Deoxycytidylate deaminase from Methylobacterium posed a problem of mixed chemistry. The site combined helices and loops in which aliphatic and aromatic side chains lay among charged ones, so a binder had to cover nonpolar surface while leaving polar groups either a partner or access to water. The binder was a 125-residue nanobody. All structures and binding effects described here were computed, and none was measured.

Target sequence: MTYSQKWDLRFLEMADMVAGWSKDPSSKVGAVLVRPDRTLASVGFNGFPRGLNDAAELYADRDYKIATVRHAEENAIGFAKDQSLEGHTLYVSGLPPCCSCASEIIQSGIARVVARHNMVPVRWVRNMSWAIDNMLAKGIVVDTYDGHTGTWHEITRPADLWLEAVEGSDPAAQACACAA

Starting nanobody: QVQLQESGGGTVQPGGSLKLSCSAAPERSFITLYWGWFRQAPGQEREFVAGISWFLGNTYYADSVKGRFTISRDNAMNAVYLQMNSVKAEDTAVYYCAAFVEIRTDGEPGVFVYWGQGTQVTVSS

The two are predicted to dock like this:
Amino acid sequence: MTYSQKWDLRFLEMADMVAGWSKDPSSKVGAVLVRPDRTLASVGFNGFPRGLNDAAELYADRDYKIATVRHAEENAIGFAKDQSLEGHTLYVSGLPPCCSCASEIIQSGIARVVARHNMVPVRWVRNMSWAIDNMLAKGIVVDTYDGHTGTWHEITRPADLWLEAVEGSDPAAQACACAA
Amino acid sequence: QVQLQESGGGTVQPGGSLKLSCSAAPERSFITLYWGWFRQAPGQEREFVAGISWFLGNTYYADSVKGRFTISRDNAMNAVYLQMNSVKAEDTAVYYCAAFVEIRTDGEPGVFVYWGQGTQVTVSS
Repeated sequence: MTYSQKWDLRFLEMADMVAGWSKDPSSKVGAVLVRPDRTLASVGFNGFPRGLNDAAELYADRDYKIATVRHAEENAIGFAKDQSLEGHTLYVSGLPPCCSCASEIIQSGIARVVARHNMVPVRWVRNMSWAIDNMLAKGIVVDTYDGHTGTWHEITRPADLWLEAVEGSDPAAQACACAA
Repeated sequence: QVQLQESGGGTVQPGGSLKLSCSAAPERSFITLYWGWFRQAPGQEREFVAGISWFLGNTYYADSVKGRFTISRDNAMNAVYLQMNSVKAEDTAVYYCAAFVEIRTDGEPGVFVYWGQGTQVTVSS
């Protein structure tokens, strides 16, 4: 199947809409899982498992939230009813997946991840570097869209994520503002 | 603070070989995440050449150097190497190594990219 930037943008925008359904006040992420024929397999957004208490004060407790919340990617994969996810594309409304989600993506047989190109918080740089490294080692295609410039990027090495995010940095400059 | 020292640059004939080295001074306060080699010819933008993920050891190459250049590492020496074979005139450039490192401080860890000062490689007959 040949990729279509028009359809990629449409599904990425759908992931943005799904992200709006999240009850997490500080981080809203949506994910859309799409079959090779561009039919919709599932959607997911970050949140506590279905049926659990989702009161705002529980989301405000950082330790409980981090321990309990499922990522949008995890939910999209977990809600899919397809017998096989081979060849599927996962669209994520935010940054590329964390290492834990990347492991699940690898194990599922998903062929491609489409996410957004943006600055990565310093606390996530190591984790996301591992995630990218693992996905690329397994032949997963990783593409990102920069909404500010309207450009698409194929991530072919971990440095593509970071060096492009800090492109234009003077060697004497800080790696990124979030490192402060 | 991380200091990178490149060595091994010089003049080489077309078709020849050259090995670049990049090492960090002994520092106990940093964890290397990724090292890479970049190059910049006069009037050109800096471009990626080769990279290696430190923990996993996976290697990456620009299309222009695949099959000719090999990146490798020595964890014990805290060093990375670029073996340049079958060099061409277009390989003439200043070669920079760069390291993405995590530096732990009180509180939250910091992640920085550091560059070497560069080493000249000139391919000429």

Residues are numbered sequentially along each chain, without an antibody numbering scheme. In the starting model, S53, N58 and Y60 of the binder's CDR2 loop hydrogen-bonded to target D133. CDR1 rested against target R126, P158 and A159, while CDR3 met target V122, V125 and W162 and formed a salt bridge with R126. Each design was made from the running best, initially this starting nanobody, and compared with it.

## Design 1: L33F/S53I

For L33F/S53I, predicted affinity went sharply down. Binder L33 in CDR1 had rested on target R126, and S53 in CDR2 had hydrogen-bonded to target D133; the variant could not be placed reliably. Isoleucine removed the hydroxyl and phenylalanine added bulk beside a helix, so either change could have been responsible.

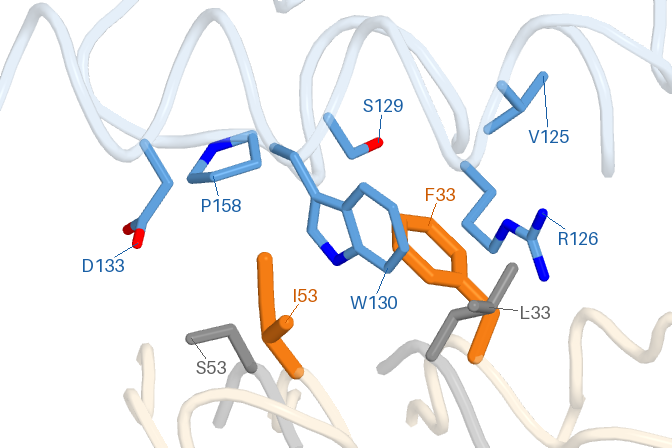
L33F and S53I near target R126, W130 and D133, with old side chains in gray, new ones in orange and target residues in blue. The close-ups each come from a single predicted structure, whose polar contacts are dashed; the discussion ignores those that don't recur across predictions.

## Design 2: E102R/G110E

The E102R/G110E variant lost predicted affinity. In CDR3, E102 had formed the salt bridge with target R126, and G110 had grazed target V122. No dependable binding geometry emerged afterward. Arginine may have repelled R126, or the new glutamate may have been ill suited to a nonpolar neighbor.

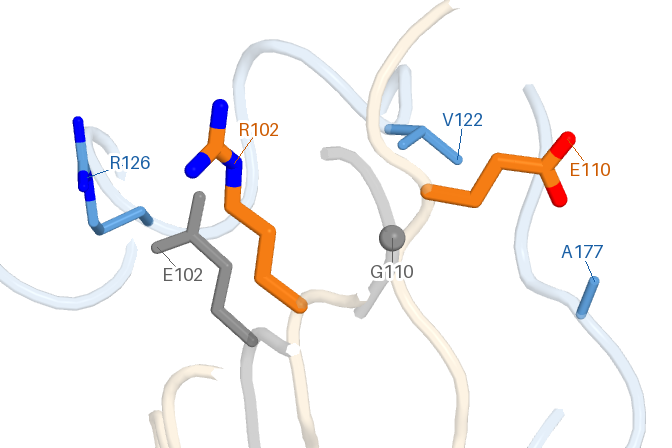
E102R and G110E with target V122, R126 and A177.

## Design 3: N58Q

Engineered into the running best, N58Q tightened modelled binding. The CDR2 asparagine had lain against target D133 and hydrogen-bonded to it. Glutamine, longer by a methylene, instead contacted target A137, and the binder shifted on the site. The extra reach may have allowed a fit against the helix that outweighed the lost hydrogen bond. N58Q was carried forward.

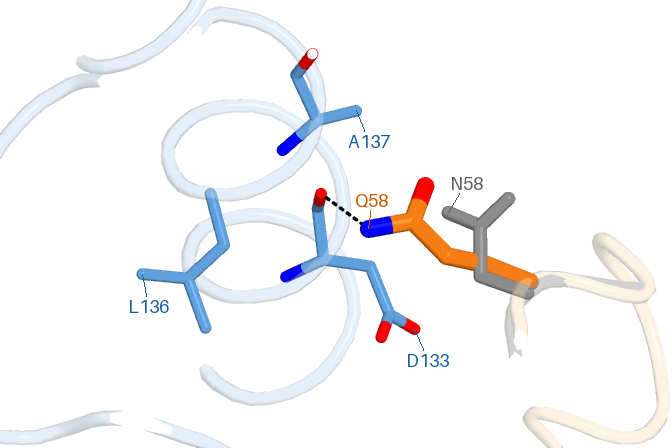
N58Q with target D133, L136 and A137.

## Design 4: I31V/F100L

With I31V/F100L, the binder was predicted to hold the target less firmly. In CDR1, the faint contact of I31 with target R126 disappeared with valine. In CDR3, leucine still met target W162, as F100 had, although the binder moved. A smaller aliphatic group plausibly covered the indole less well than a ring, but its effect could not be separated from that of I31V.

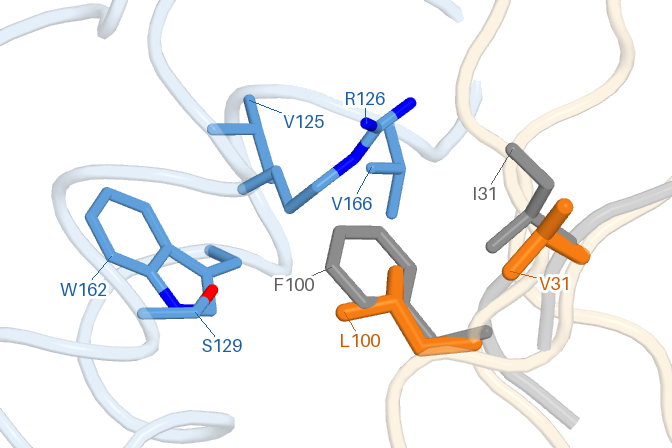
I31V and F100L with target residues including R126 and W162.

## Design 5: F112I

Introducing F112I greatly lowered computed affinity. F112 in CDR3 had only brushed target V166, yet the isoleucine variant had no reliable placement. So slight a contact did not explain the loss. The ring may have supported the shape of CDR3 in a way that a beta-branched side chain could not.

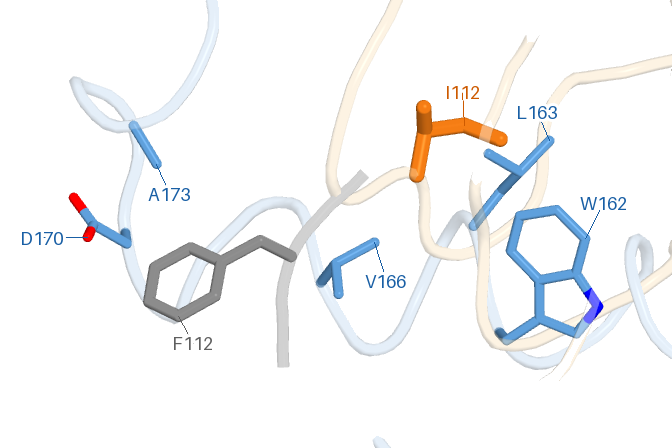
F112I, laid onto the earlier design's pose, near target W162, L163 and V166.

## Design 6: S53T/F112D

For S53T/F112D, expected affinity fell steeply. Binder S53 had hydrogen-bonded to target D133 and F112 had lightly touched target V166; the new contacts were uncertain. Threonine kept a hydroxyl but added a methyl group, while aspartate put a charge in place of a ring. Given design 5, losing that ring could have been sufficient.

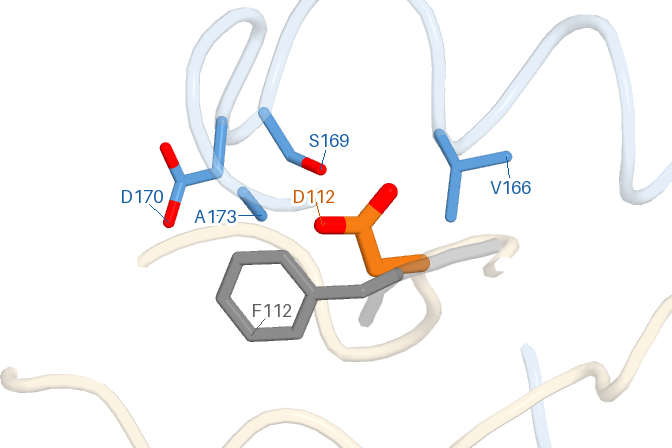
F112D, laid onto the earlier design's pose, near target V166, S169 and D170.

## Design 7: Y60W/V113D

The Y60W/V113D variant suffered a large loss of predicted affinity. Y60 in CDR2 had hydrogen-bonded to target D133 while nestling against L136, R157 and P158, and V113 in CDR3 had contacted target V166. The variant gave no convincing complex. Tryptophan was bulkier and lacked the hydroxyl, and aspartate brought charge to a nonpolar contact, so both were plausible liabilities.

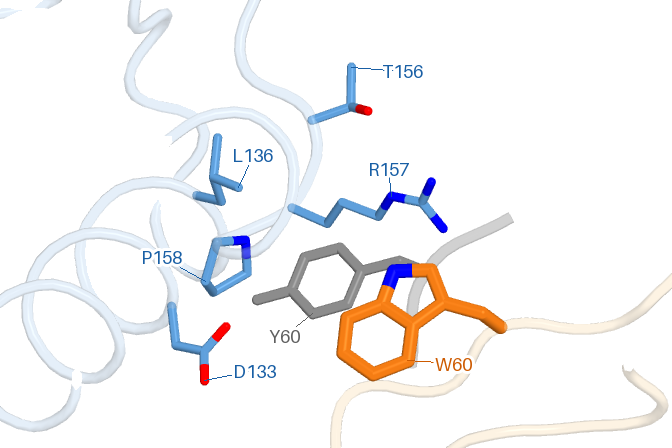
Y60W with target D133, L136, R157 and P158.

## Design 8: Y60L

Made alone in the running best, Y60L greatly loosened modelled binding. Tyrosine had bridged the target helix bearing D133 and L136 and the segment bearing R157 and P158; with leucine, the binder's position became uncertain. Hydrophobicity alone was apparently insufficient, although this change could not distinguish the value of the hydroxyl from that of the ring.

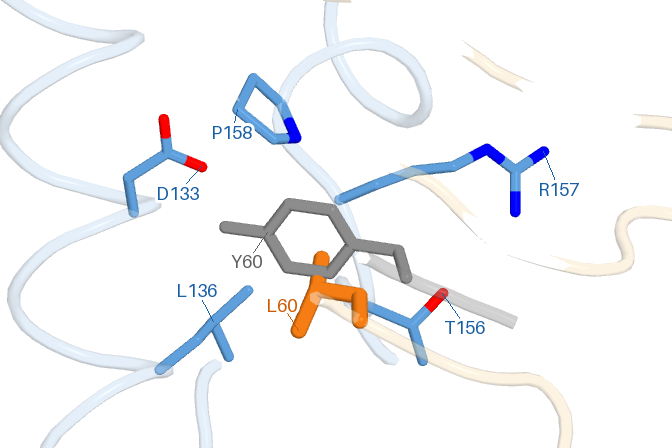
Y60L with target D133, L136, R157 and P158.

## Design 9: S53D/F55Y

With S53D/F55Y, the binder was expected to hold the target far less firmly. In CDR2, S53 had hydrogen-bonded to target D133, and F55 had skimmed target W130. Neither replacement could be located with confidence. Placing a carboxylate beside D133 probably exchanged a hydrogen bond for repulsion, though a cost from F55Y was not excluded.

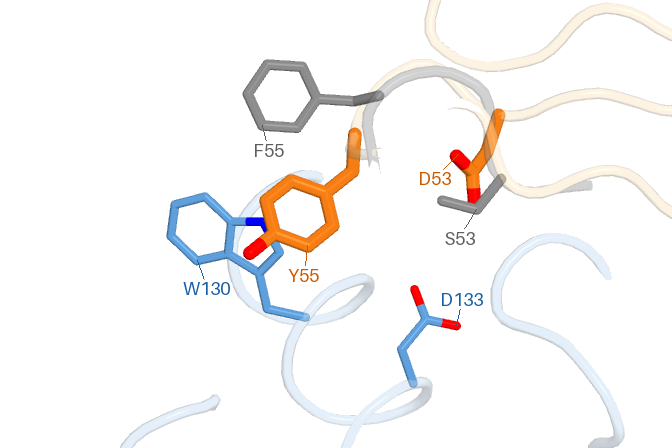
S53D and F55Y with target W130 and D133.

## Design 10: F100W/E102I

Introducing F100W/E102I raised predicted affinity. In CDR3, W100 kept the contact with target W162 and also reached A159, while I102 lay against target V125 in place of the glutamate's packing and salt bridge with R126. The binder shifted, and CDR1 gained contacts: I31 with target R126, L33 with target V125, and Y34 with target R157.

An exposed salt bridge often contributes little because water competes for both charges, so broader nonpolar burial could have more than repaid its loss. The gain belonged to the pair, and both changes were carried forward.

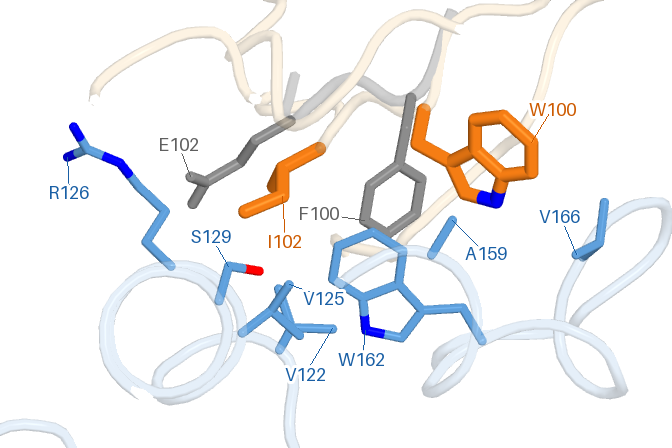
F100W and E102I with target V125, R126, A159 and W162.

## Design 11: Y60W/I102W

For Y60W/I102W, computed affinity dropped sharply. Binder Y60 had by now added target T156 to its earlier contacts, and I102 had rested on target V125. The variant lacked a trustworthy bound arrangement. Either indole may have crowded its surroundings, and Y60W again removed the hydroxyl that had served target D133.

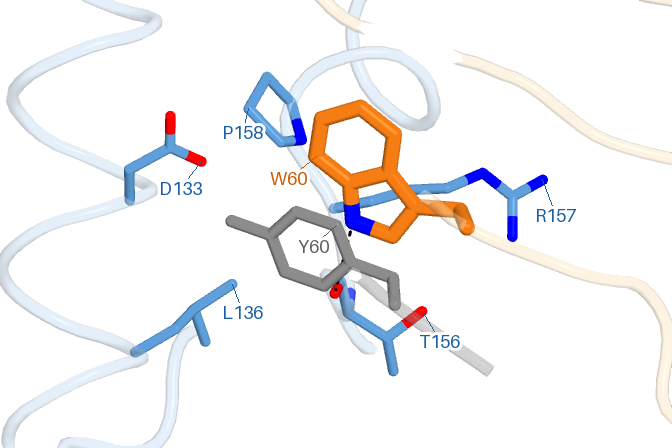
Y60W with target D133, L136, T156, R157 and P158.

## Design 12: Y60T/F112N

The Y60T/F112N variant lost a great deal of predicted affinity. No dependable complex remained, and threonine was probably too short to span from target D133 to P158 as tyrosine had. Binder F112 had no persistent target contact in the running best, so any cost of F112N may have been indirect.

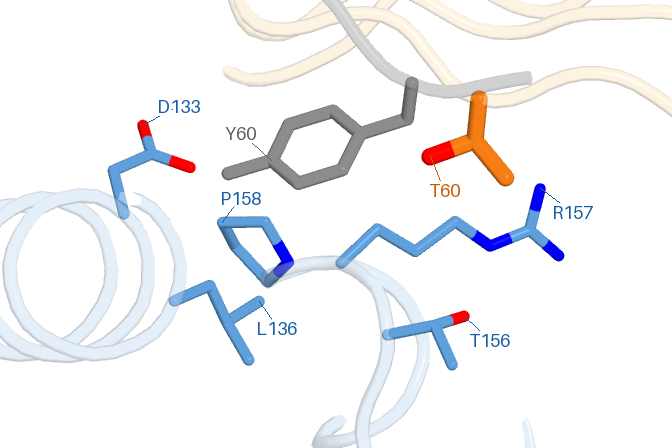
Y60T with target D133, L136, T156, R157 and P158.

## Design 13: T32I/F112Y

Built into the running best, T32I/F112Y tightened predicted binding. Position 32 in CDR1 made no lasting target contact before or after. In CDR3, Y112 settled against target V166, where phenylalanine had lacked steady contact, and binder Y34 gained a contact with target W162. Tyrosine retained the ring and added a hydroxyl, which could suit a partly exposed position, but T32I might also have helped by shaping CDR1. Both changes were kept.

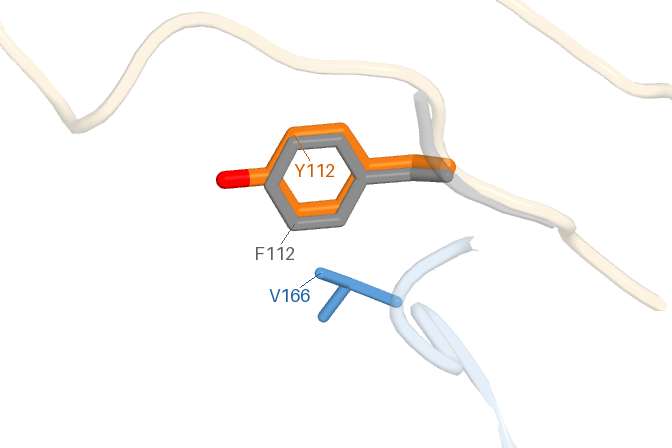
F112Y beside target V166, with the old binder laid onto the new pose.

## Design 14: G110A

With G110A, the binder was predicted to hold the target about as firmly. Alanine, like glycine, only grazed target V122 from CDR3. The added methyl group seemed to be tolerated without burying useful surface, and the running best retained glycine.

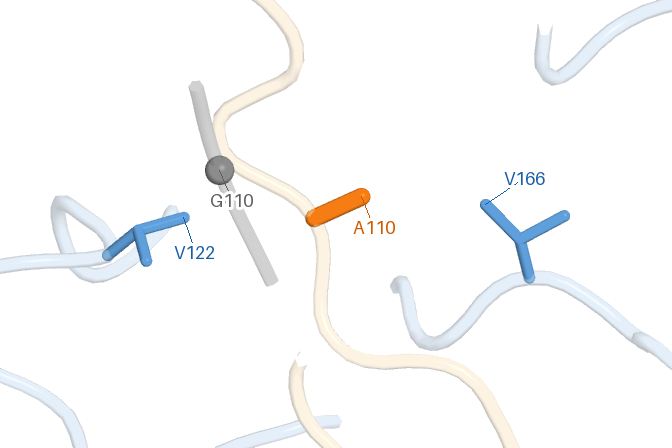
G110A with target V122 and V166.

## Design 15: Y34F/T105R

Introducing Y34F/T105R lowered modelled affinity. In CDR1, phenylalanine preserved the tyrosine's contacts with target R157, P158 and A159 but lost W162. Position 105 in CDR3 had no stable target contact as either residue. The hydroxyl may have extended the ring's reach, although an indirect effect of the new positive charge remained possible.

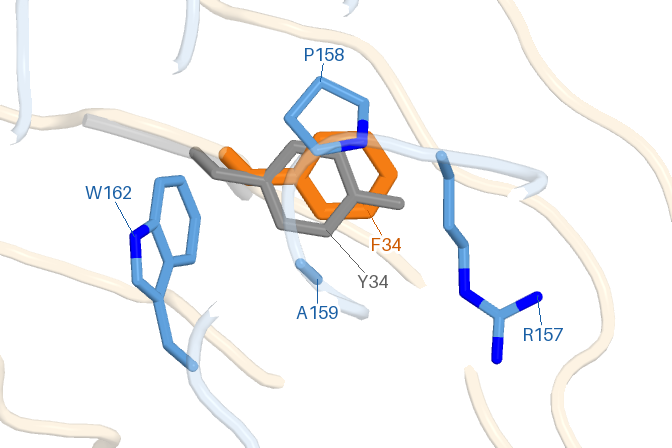
Y34F with target R157, P158, A159 and W162.

## Design 16: Y60R/Y112Q

For Y60R/Y112Q, expected affinity went steeply down. Binder Y60 had linked target D133 to the segment around R157, and Y112 had lain on target V166; the variant could not be positioned reliably. Arginine could in principle pair with D133, but it was flexible and would have approached the positive R157. Glutamine also removed the ring at 112, leaving the cause unresolved.

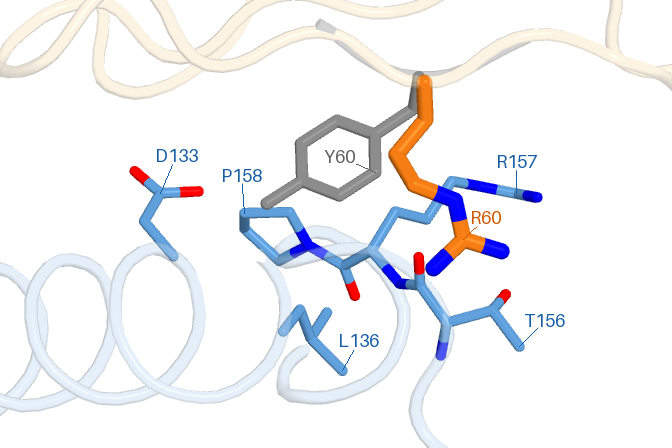
Y60R, laid onto the earlier design's pose, with target D133, L136, R157 and P158.

## Design 17: Y112N

The Y112N variant lost predicted affinity. Tyrosine had packed against target V166, whereas the shorter, polar asparagine scarcely reached it. Together with design 5, this suggested that position 112 favored an aromatic ring, whether for direct contact or for supporting CDR3. Tyrosine was retained.

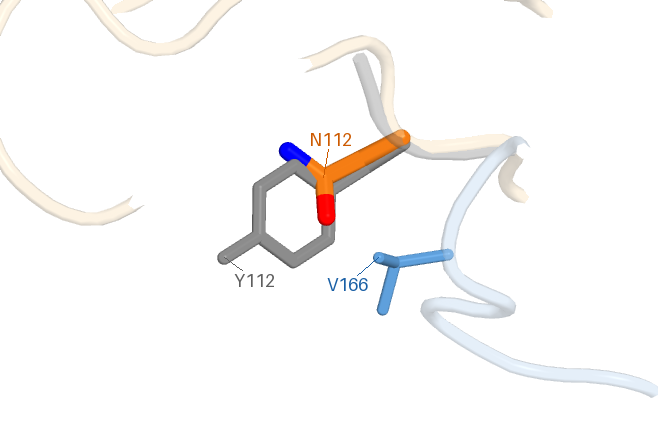
Y112N beside target V166.

## What the predictions favored

The best binder overall was design 13, which carried T32I/N58Q/F100W/E102I/F112Y. It was predicted to bind far better than the starting nanobody, and its interface was modelled with confidence.

Final sequence: QVQLQESGGGTVQPGGSLKLSCSAAPERSFIILYWGWFRQAPGQEREFVAGISWFLGQTYYADSVKGRFTISRDNAMNAVYLQMNSVKAEDTAVYYCAAWVIIRTDGEPGVYVYWGQGTQVTVSS

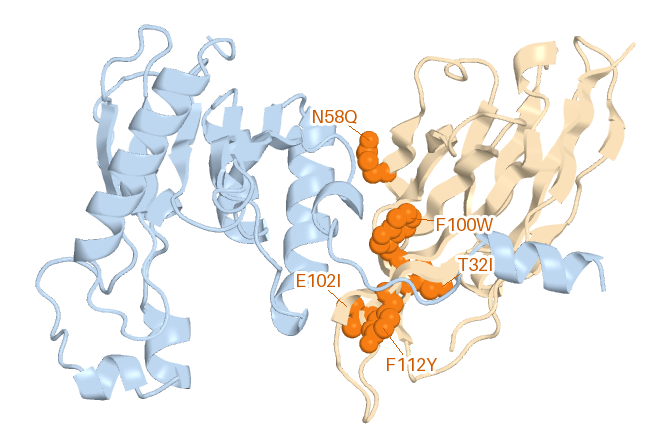
The final complex, with the target in pale blue, the binder in pale orange and side chains that differ from the start as orange spheres.

Around target D133, the predictions favored neutral hydrogen-bond donors: a small serine at binder position 53 and a tyrosine at 60, which also packed against target L136 and T156 to P158. Every design replacing either fared far worse, although only Y60L was tested alone. Glutamine was preferred to asparagine at 58 and finally rested on D133, while binder F55 and L56 covered target W130.

Around target V125, A159 and W162, the predictions favored broad nonpolar packing, supplied by binder L33, Y34 and the jointly introduced W100 and I102. Along the target loop from A165 to S169, they favored an aromatic side chain at binder position 112, flanked by V111 and V113, whose backbones hydrogen-bonded to the target's backbone. Binder Y114 and W115 extended that contact.

The predictions argued most directly against leucine at 60 and against losing the ring at 112. With less certainty, because the changes came in pairs, they also disfavored other replacements at 60, branching or negative charge at 53, a smaller side chain at 100, loss of the hydroxyl at 34, positive charge facing target R126, and carboxylates beside the target's valines.